A nanobody against a PEGA domain-containing protein

Our target is a PEGA domain-containing protein from Gammaproteobacteria: MPIYAIVEDDGTISRVHSTPDLYVEASPDVTDATHYYDRDSREIREKLPAEVSASVDGLTITLVGVPVGALVDIRGHRQQAESDTLTVEVDAPGQYDIRVHGVPRYLDAALTVEV

We start from this nanobody: QVQLVESGGGLVQPGGSLRLSCAASGSLFEYNTMGWYRQAPGKQRELVAHITDSGSTKYADSVKGRFTISRDNAKNTVYLQMNSLKPEDTAVYYCNEKPQKIRFPGSEYEDPEDSWGQGTQVTVSS

Backbone model:
Amino acid sequence: MPIYAIVEDDGTISRVHSTPDLYVEASPDVTDATHYYDRDSREIREKLPAEVSASVDGLTITLVGVPVGALVDIRGHRQQAESDTLTVEVDAPGQYDIRVHGVPRYLDAALTVEV
Amino acid sequence: QVQLVESGGGLVQPGGSLRLSCAASGSLFEYNTMGWYRQAPGKQRELVAHITDSGSTKYADSVKGRFTISRDNAKNTVYLQMNSLKPEDTAVYYCNEKPQKIRFPGSEYEDPEDSWGQGTQVTVSS
């Protein structure tokens, strides 16, 4: 996705926003889903894969490889991971779709877990 | 705020049929187990039937083969089709919603309570 300048109705490029007036030249294949801006290197970089895997013991799902700080969504519930491992306890057998997202340098991950 | 509204109760002769409906609002209906319970005078409330989010059903022995529970997630509604009714089926029938429990370790999380309807009277008498 291209990086956008913020433009007011009259064509003025605004500086009223809390976001700095930072824009970075990018190739046409860059998107917010596939790339992020690394402020330390001042470069646009490809997102890293999140190598999240799941195991099941009874009604307990254990996720490993979770990017620290990521949001984990399951059936309308959302939890921020404080470590690379997150345990989820469910109350019924079934198929559970889990989404792991919200850390800019990592690709979103999606898992389907049979409990 | 979850609200459950039952309908379809009434007076019916033995051998007759009734269809109960329960419309839910304010809930994540599609993920919850829905159920029908009944309570006759002087008796404890008993499970009649339930249906899970995946469609699995369970019936009390006394109603197997005569009653069918079903759900329509698009309408947030659970149904109880009651056929071959007997006088011993006379009771107040209650809709129940059992919220799914999903817990994350380390959270200050309490299990959500079941929700109940106000009940609808079913009377089977000559």
């Amino acid at each position: 996705m291209p990086i956008y300048a913020i433009v007011e109705d009259d064509g003025t490029i605004s500086r009223v926003h809390s976001t700095p007036d930072l824009y970075v030249e990018a190739s046409p294949d860059v998107t917010d889903a596939t790339h992020y801006y690394d402020r330390d290197s001042r470069e646009i970089r490809e997102k890293l894969p999140a190598e999240v895997s799941a195991s099941v013991d009874g009604l307990t799902i254990t996720l490993v490889g979770v990017p620290v700080g990521a949001l984990v969504d399951i059936r309308g519930h959302r939890q921020q991971a404080e470590s690379d491992t997150l345990t989820v306890e469910v109350d019924a057998p079934g198929q559970y779709d889990i989404r792991v997202h919200g850390v800019p340098r990592y690709l979103d991950a999606a898992l389907t877990v049979e409990v | 705020q979850v609200q459950l509204v039952e309908s379809g109760g009434g007076l019916v002769q033995p051998g007759g049929s009734l269809r109960l409906s329960c419309a839910a609002s304010g809930s994540l209906f599609e993920y919850n187990t829905m159920g029908w319970y009944r309570q006759a005078p002087g008796k404890q409330r008993e499970l009649v039937a339930h249906i899970t989010d995946s469609g699995s059903t369970k019936y009390a022995d006394s109603v197997k083969g005569r009653f069918t529970i079903s759900r329509d997630n698009a309408k947030n509604t659970v149904y109880l089709q009651m056929n071959s009714l007997k006088p011993e089926d006379t009771a107040v029938y209650y809709c129940n919603e059992k919220p799914q429990k999903i817990r994350f370790p380390g959270s200050e999380y309490e299990d959500p309570e079941d929700s109940w309807g106000q009940g609808t009277q079913v009377t089977v008498s000559s």

Most of its contacts come from CDR3. Numbering each chain sequentially, binder Gln100 hydrogen-bonds to target Arg75, Asp91 and Tyr96, while the backbones of binder Lys101 and Arg103 pair with target Asp91 and Glu89. Binder Ile102, Phe104 and Pro105 pack against the target's strands. Outside CDR3, binder Tyr31 rests on target Arg75, with which binder Asp53 forms a salt bridge.

Every structure and binding change here is computed, not measured. We compare each mutant with the parent sequence, meaning the best design so far.

1. With serine in place of Ile102, the prediction is a steep decline from the parent sequence. Isoleucine packs against target Ile74, Arg75 and His77, and without it no reliable pose emerges. Serine is probably too small and polar for this spot. We keep isoleucine.

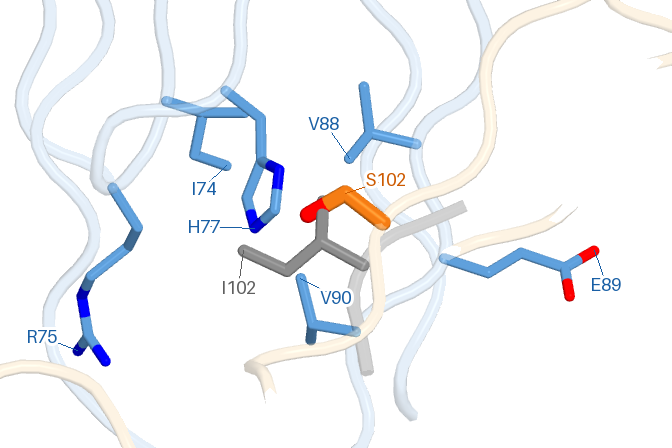
Serine in place of Ile102 near target Ile74, Arg75 and His77, with the old side chain gray, the new orange and target residues blue. Dashes in these pictures mark polar contacts in a single prediction; the text goes by what most predictions agree on, which may be fewer bonds.

2. Predicted binding with phenylalanine in place of Tyr31, in CDR1, is better than the parent's. Either ring packs on target Arg75, so the hydroxyl seems dispensable. Binder Leu28 now also touches that arginine, while the salt bridge from binder Asp53 disappears. We carry phenylalanine forward.

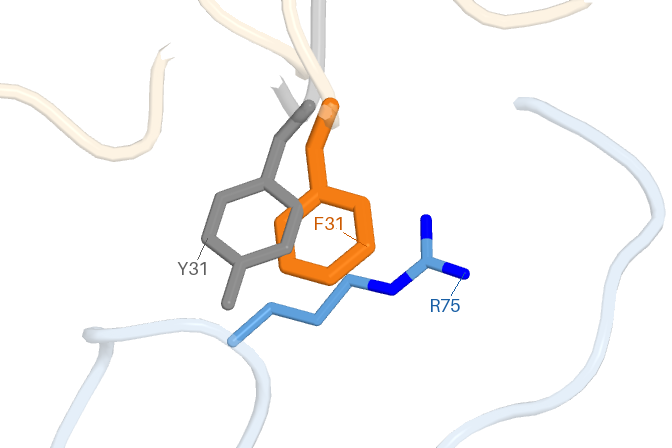
Phenylalanine in place of Tyr31, beside target Arg75.

3. With valine in place of Pro105 and proline in place of Glu108, modelled affinity exceeds the parent's. Valine still packs on target Thr87 and Glu89 and adds a backbone hydrogen bond with Thr87, plausibly because it has the amide hydrogen that proline lacks. Binder Arg103 gains a salt bridge to Glu89, while position 108 has no consistent contact either way. We keep both mutations, without knowing their separate shares.

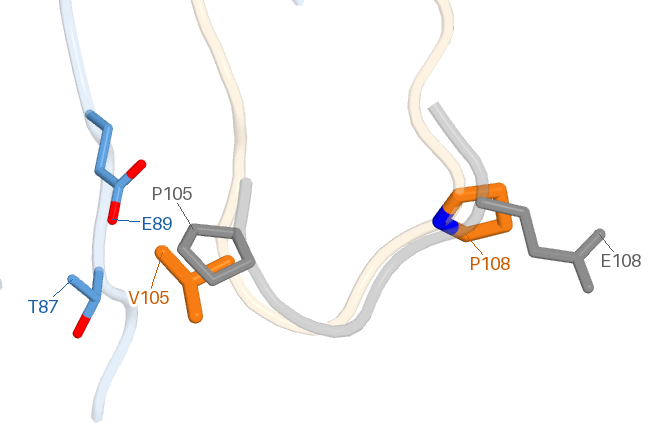
Valine in place of Pro105 and proline in place of Glu108, with target Thr87 and Glu89.

4. For proline in place of Ser107, predicted binding is lower. Serine hydrogen-bonds to target Gln79, whereas proline only packs against it, apparently a poor trade here. The parent sequence stays.

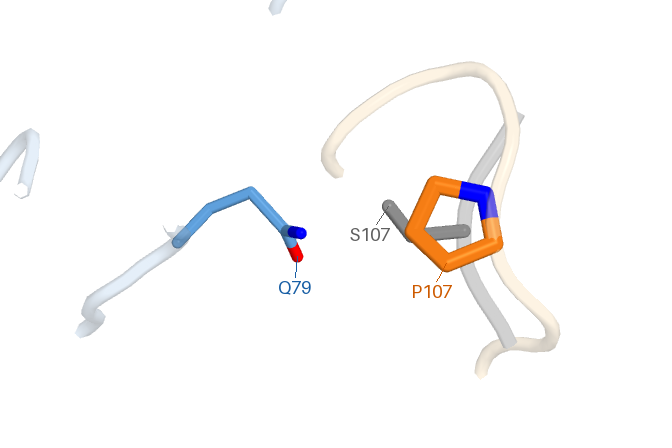
Proline in place of Ser107, beside target Gln79.

5. Together, glycine in place of Asp53, proline in place of Ser107 and serine in place of Asp111 are predicted to help. Asp53, in CDR2, only grazes target Arg75 by now, and glycine makes no lasting contact. Pro107 this time bonds through its backbone to target Gln79 and packs on Gln79 and Glu82. Ser111 reaches target His77, which aspartate does not. Binder Gln100 and Val105 gain backbone hydrogen bonds, though Lys101 loses its backbone pairing. The loop seems to settle differently, and this mutant becomes the parent sequence.

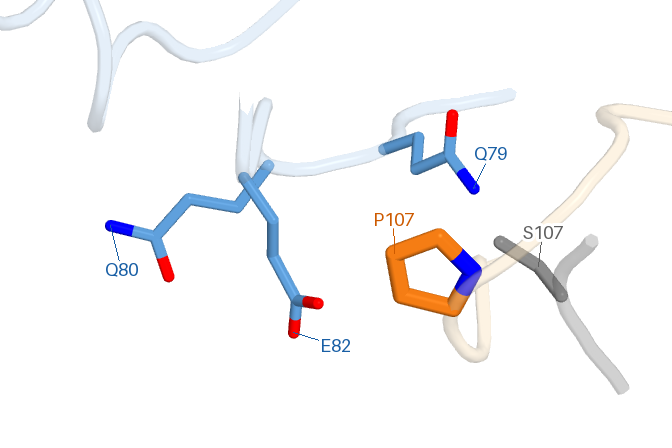
Proline in place of Ser107, with target Gln79, Gln80 and Glu82.

6. With tyrosine in place of Leu28, tyrosine in place of Ile102 and asparagine in place of Val105, we get a predicted decline. Tyr28 extends from target Arg75 to Gly76, and Tyr102 exchanges Arg75 for target Val88 and Tyr96. Asn105 adds a bond to target Thr87 but loses the one to Gln79. Binder Phe104 slips off target Ile74 and Arg78, perhaps crowded by the new ring at 102. We keep none.

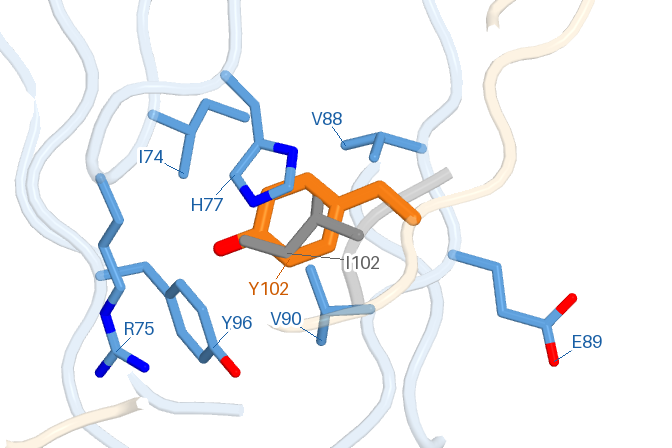
Tyrosine in place of Ile102, among target Ile74, His77, Val88, Val90 and Tyr96.

7. Modelled binding with histidine in place of Phe31 and glycine in place of Pro112 is far worse than the parent's. Histidine still packs on target Arg75 and adds a hydrogen bond. Glycine bonds through its backbone to target His77 but gives up proline's packing on Gly76 and His77. Binder Val105 and Pro107 lose contacts with target Gln79, suggesting a looser loop. We discard both.

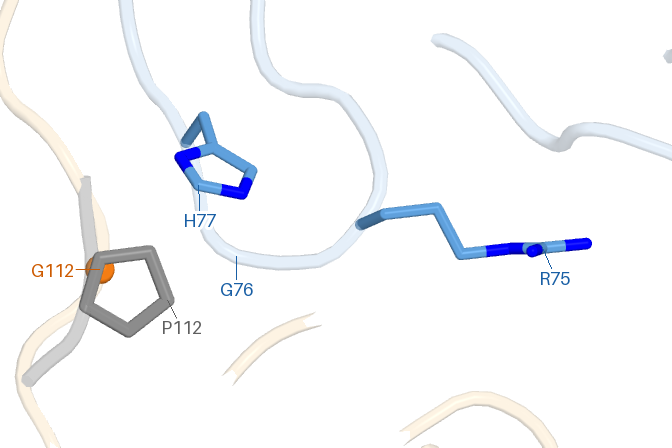
Glycine in place of Pro112, beside target Gly76 and His77.

8. With tyrosine in place of Leu28, tryptophan in place of Phe31 and aspartate in place of Pro112, expected affinity trails the parent's badly. Both new rings maintain packing on target Arg75, but aspartate leaves target Gly76 and merely brushes His77. Contacts with target Gln79 again fall away. Losing proline is a plausible cause, though not isolated, and the parent stands.

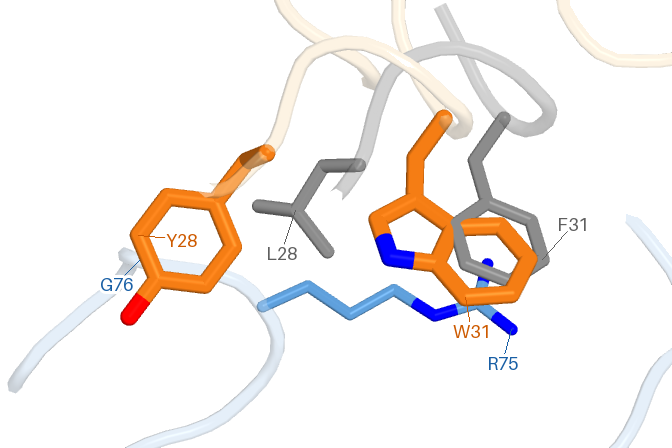
Tyrosine in place of Leu28 and tryptophan in place of Phe31, with target Arg75 and Gly76.

9. For serine in place of Pro107, computed binding is lower. Serine hardly reaches target Gln79 and loses Glu82, while binder Val105, Tyr109 and Glu110 shed contacts with target Gln79 or Arg78. Compare the fourth mutant: the preference at 107 has reversed, so it appears to depend on the residues at 53, 111 or both. Proline stays.

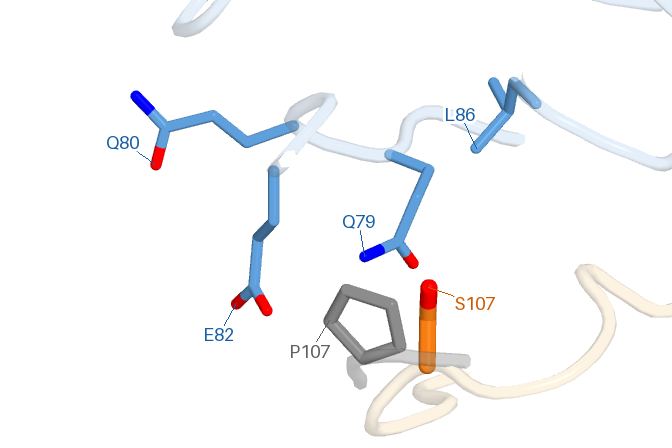
Serine in place of Pro107, with target Gln79 and Glu82.

10. Asparagine in place of Gln100, glycine in place of Phe104 and threonine in place of Pro107 are predicted to be very damaging together. No trustworthy pose remains. In the parent, Phe104 spans target Ile74, His77, Arg78, Gln79, Leu86 and Val88, a surface glycine cannot cover. Shortening Gln100 and removing Pro107 may also disturb their hydrogen bonds, so we cannot assign the blame. We drop all three.

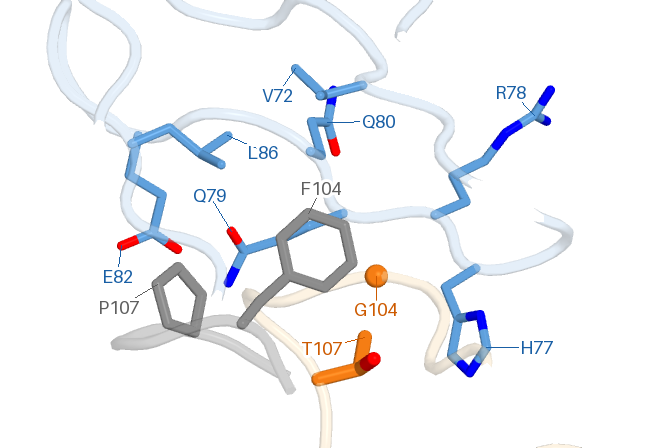
Glycine in place of Phe104 and threonine in place of Pro107, overlaid on the parent's pose near target His77, Gln79 and Leu86.

11. With lysine in place of Ile102, the prediction is a sharp decline. Isoleucine's contacts now include target Val90 alongside Ile74, Arg75 and His77, whereas lysine yields no dependable pose. A positive charge probably fits poorly among greasy side chains and beside an arginine. Isoleucine remains.

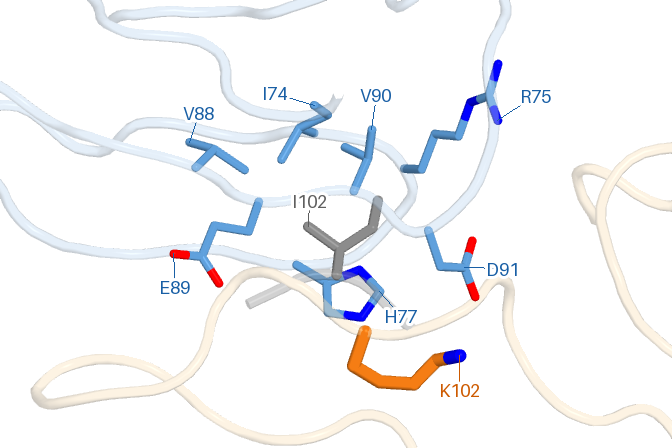
Lysine in place of Ile102, overlaid on the parent's pose near target Ile74, Arg75, His77 and Val90.

12. Predicted binding with tyrosine in place of Phe31, serine in place of Pro108 and alanine in place of Pro112 is much worse than the parent's. Tyrosine still packs on target Arg75, and position 108 remains peripheral. Alanine preserves packing on target Gly76 and His77 and adds a backbone bond, yet binder Val105 and Pro107 lose their hold on target Gln79. The prolines may therefore matter for loop shape. We keep the parent.

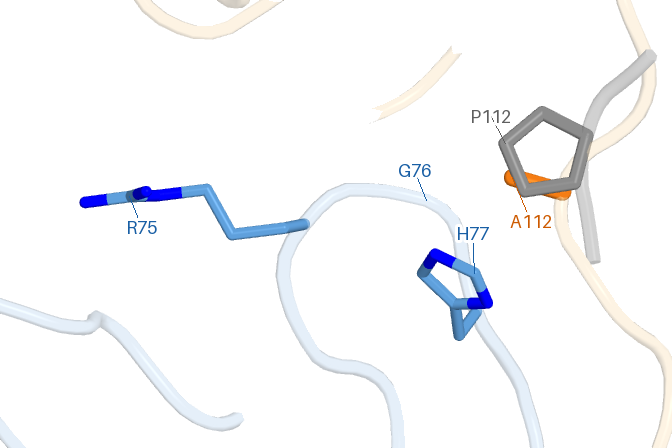
Alanine in place of Pro112, beside target Gly76 and His77.

13. With serine in place of Phe31 and leucine in place of Ser111, modelled affinity falls far short of the parent's. The mutant finds no convincing pose. Serine removes the ring lying on target Arg75, and leucine may be too bulky where Ser111 meets target His77. Either could be responsible, and neither is kept.

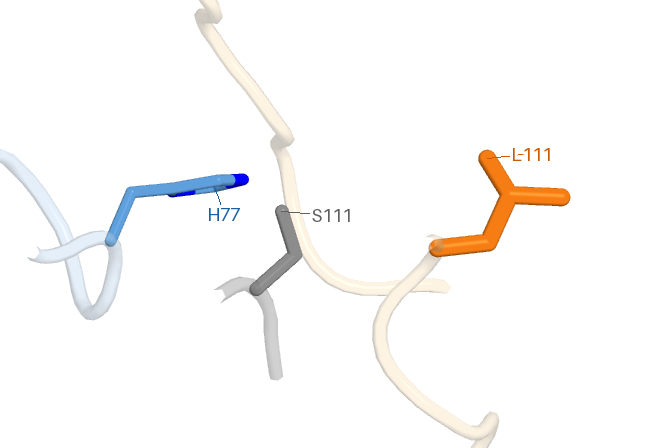
Leucine in place of Ser111, overlaid on the parent's pose beside target His77.

14. For glycine in place of Lys101, predicted binding is about steady. Lysine's hydrogen bond to target Asp91 uses the binder's backbone, and glycine retains it while adding backbone pairing. The side chain seems to contribute little. The parent is unchanged.

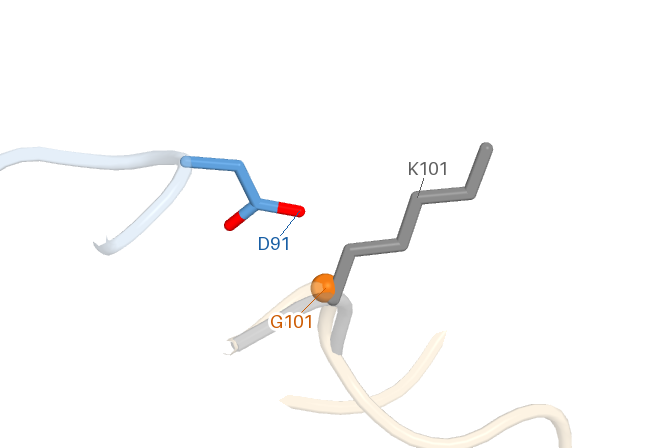
Glycine in place of Lys101, beside target Asp91.

15. Serine in place of Leu28 with aspartate in place of Glu110 is predicted to be detrimental. Aspartate preserves the backbone pairing with target Arg78, but serine scarcely reaches target Arg75, where leucine packs. That lost packing is the visible suspect, though untested alone. We take neither.

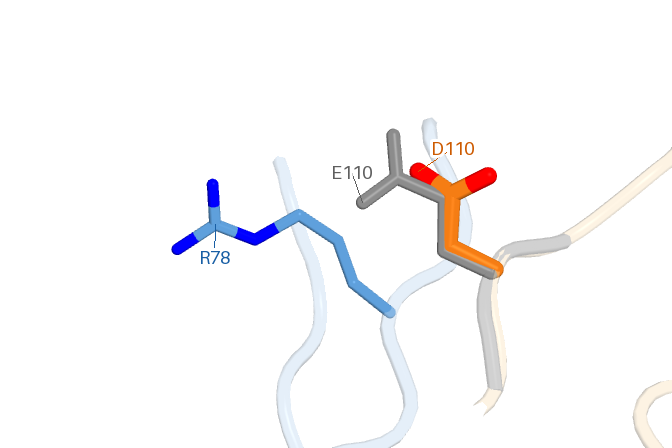
Aspartate in place of Glu110, beside target Arg78.

16. With leucine in place of Arg103, we see essentially no predicted departure from the parent sequence. Both residues pair backbone to backbone with target Glu89, so the positive charge appears unnecessary. We stay with arginine.

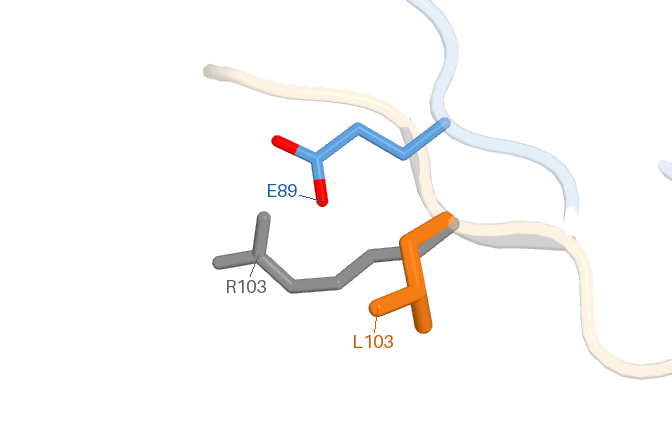
Leucine in place of Arg103, beside target Glu89.

17. Expected binding with proline in place of Gln100 and arginine in place of Lys101 is worse than the parent's. Proline keeps the backbone bond to target His77 and packs on Arg75, but forfeits glutamine's hydrogen bonds to target Arg75, Asp91 and Tyr96. Arginine's added packing on Asp91 apparently cannot compensate. We keep neither.

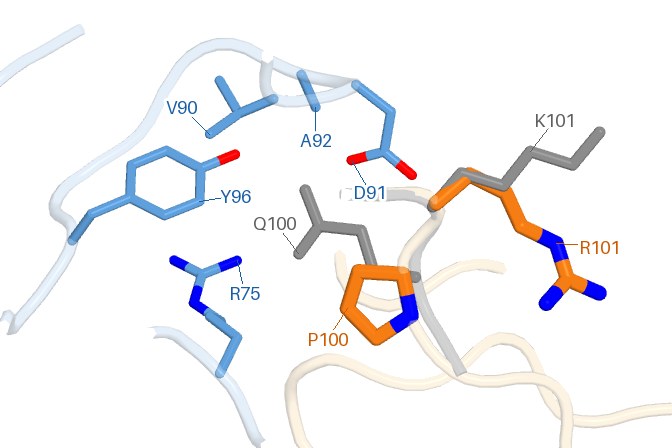
Proline in place of Gln100 and arginine in place of Lys101, with target Arg75, Asp91 and Tyr96.

18. The modelled affinity conferred by histidine in place of Phe31 roughly equals the parent's. Histidine packs on target Arg75 and adds a hydrogen bond, without net gain. This points to glycine at 112, alone or in combination, as the trouble in the seventh mutant. Phenylalanine stays.

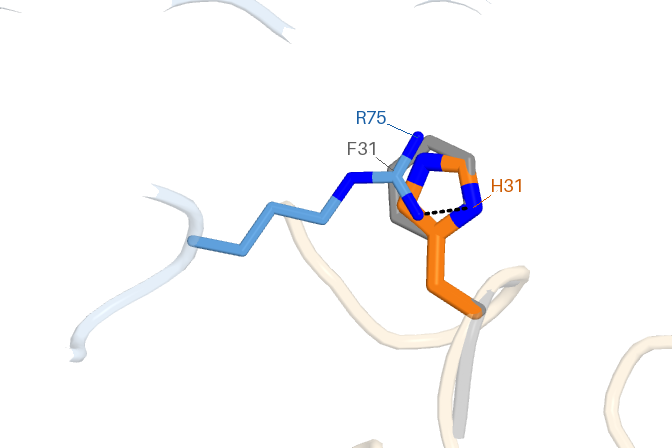
Histidine in place of Phe31, beside target Arg75.

Our best design is thus the fifth mutant, carrying Phe31, Gly53, Val105, Pro107, Pro108 and Ser111. Its modelled interface is confident, and it is predicted to bind far better than the starting nanobody.

Here is its sequence: QVQLVESGGGLVQPGGSLRLSCAASGSLFEFNTMGWYRQAPGKQRELVAHITGSGSTKYADSVKGRFTISRDNAKNTVYLQMNSLKPEDTAVYYCNEKPQKIRFVGPPYESPEDSWGQGTQVTVSS

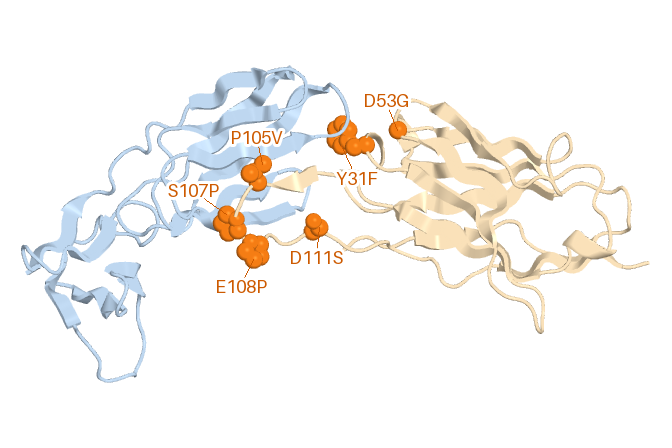
The final complex, with the target pale blue, the binder pale orange and side chains that differ from the start as orange spheres.

So what does this target want? The predictions favor hydrophobic packing on its strands, with isoleucine at binder position 102 and, less directly tested, phenylalanine at 104. Around target Arg75, they favor Leu28, a ring such as phenylalanine or histidine at 31, and the hydrogen-bonding side chain of Gln100. Binder positions 101, 103, 105 and 110 bond through their backbones, and 101 and 103 each tolerate losing their charge.

They also favor a CDR3 that stays against target His77 and Gln79, with Val105, a small Ser111, Pro112 and, in this background, Pro107. They argue against serine or lysine at 102, and against replacing Pro112, although that is only ever tried alongside other mutations. Above all, they discourage adding a local contact at the expense of the loop's overall fit.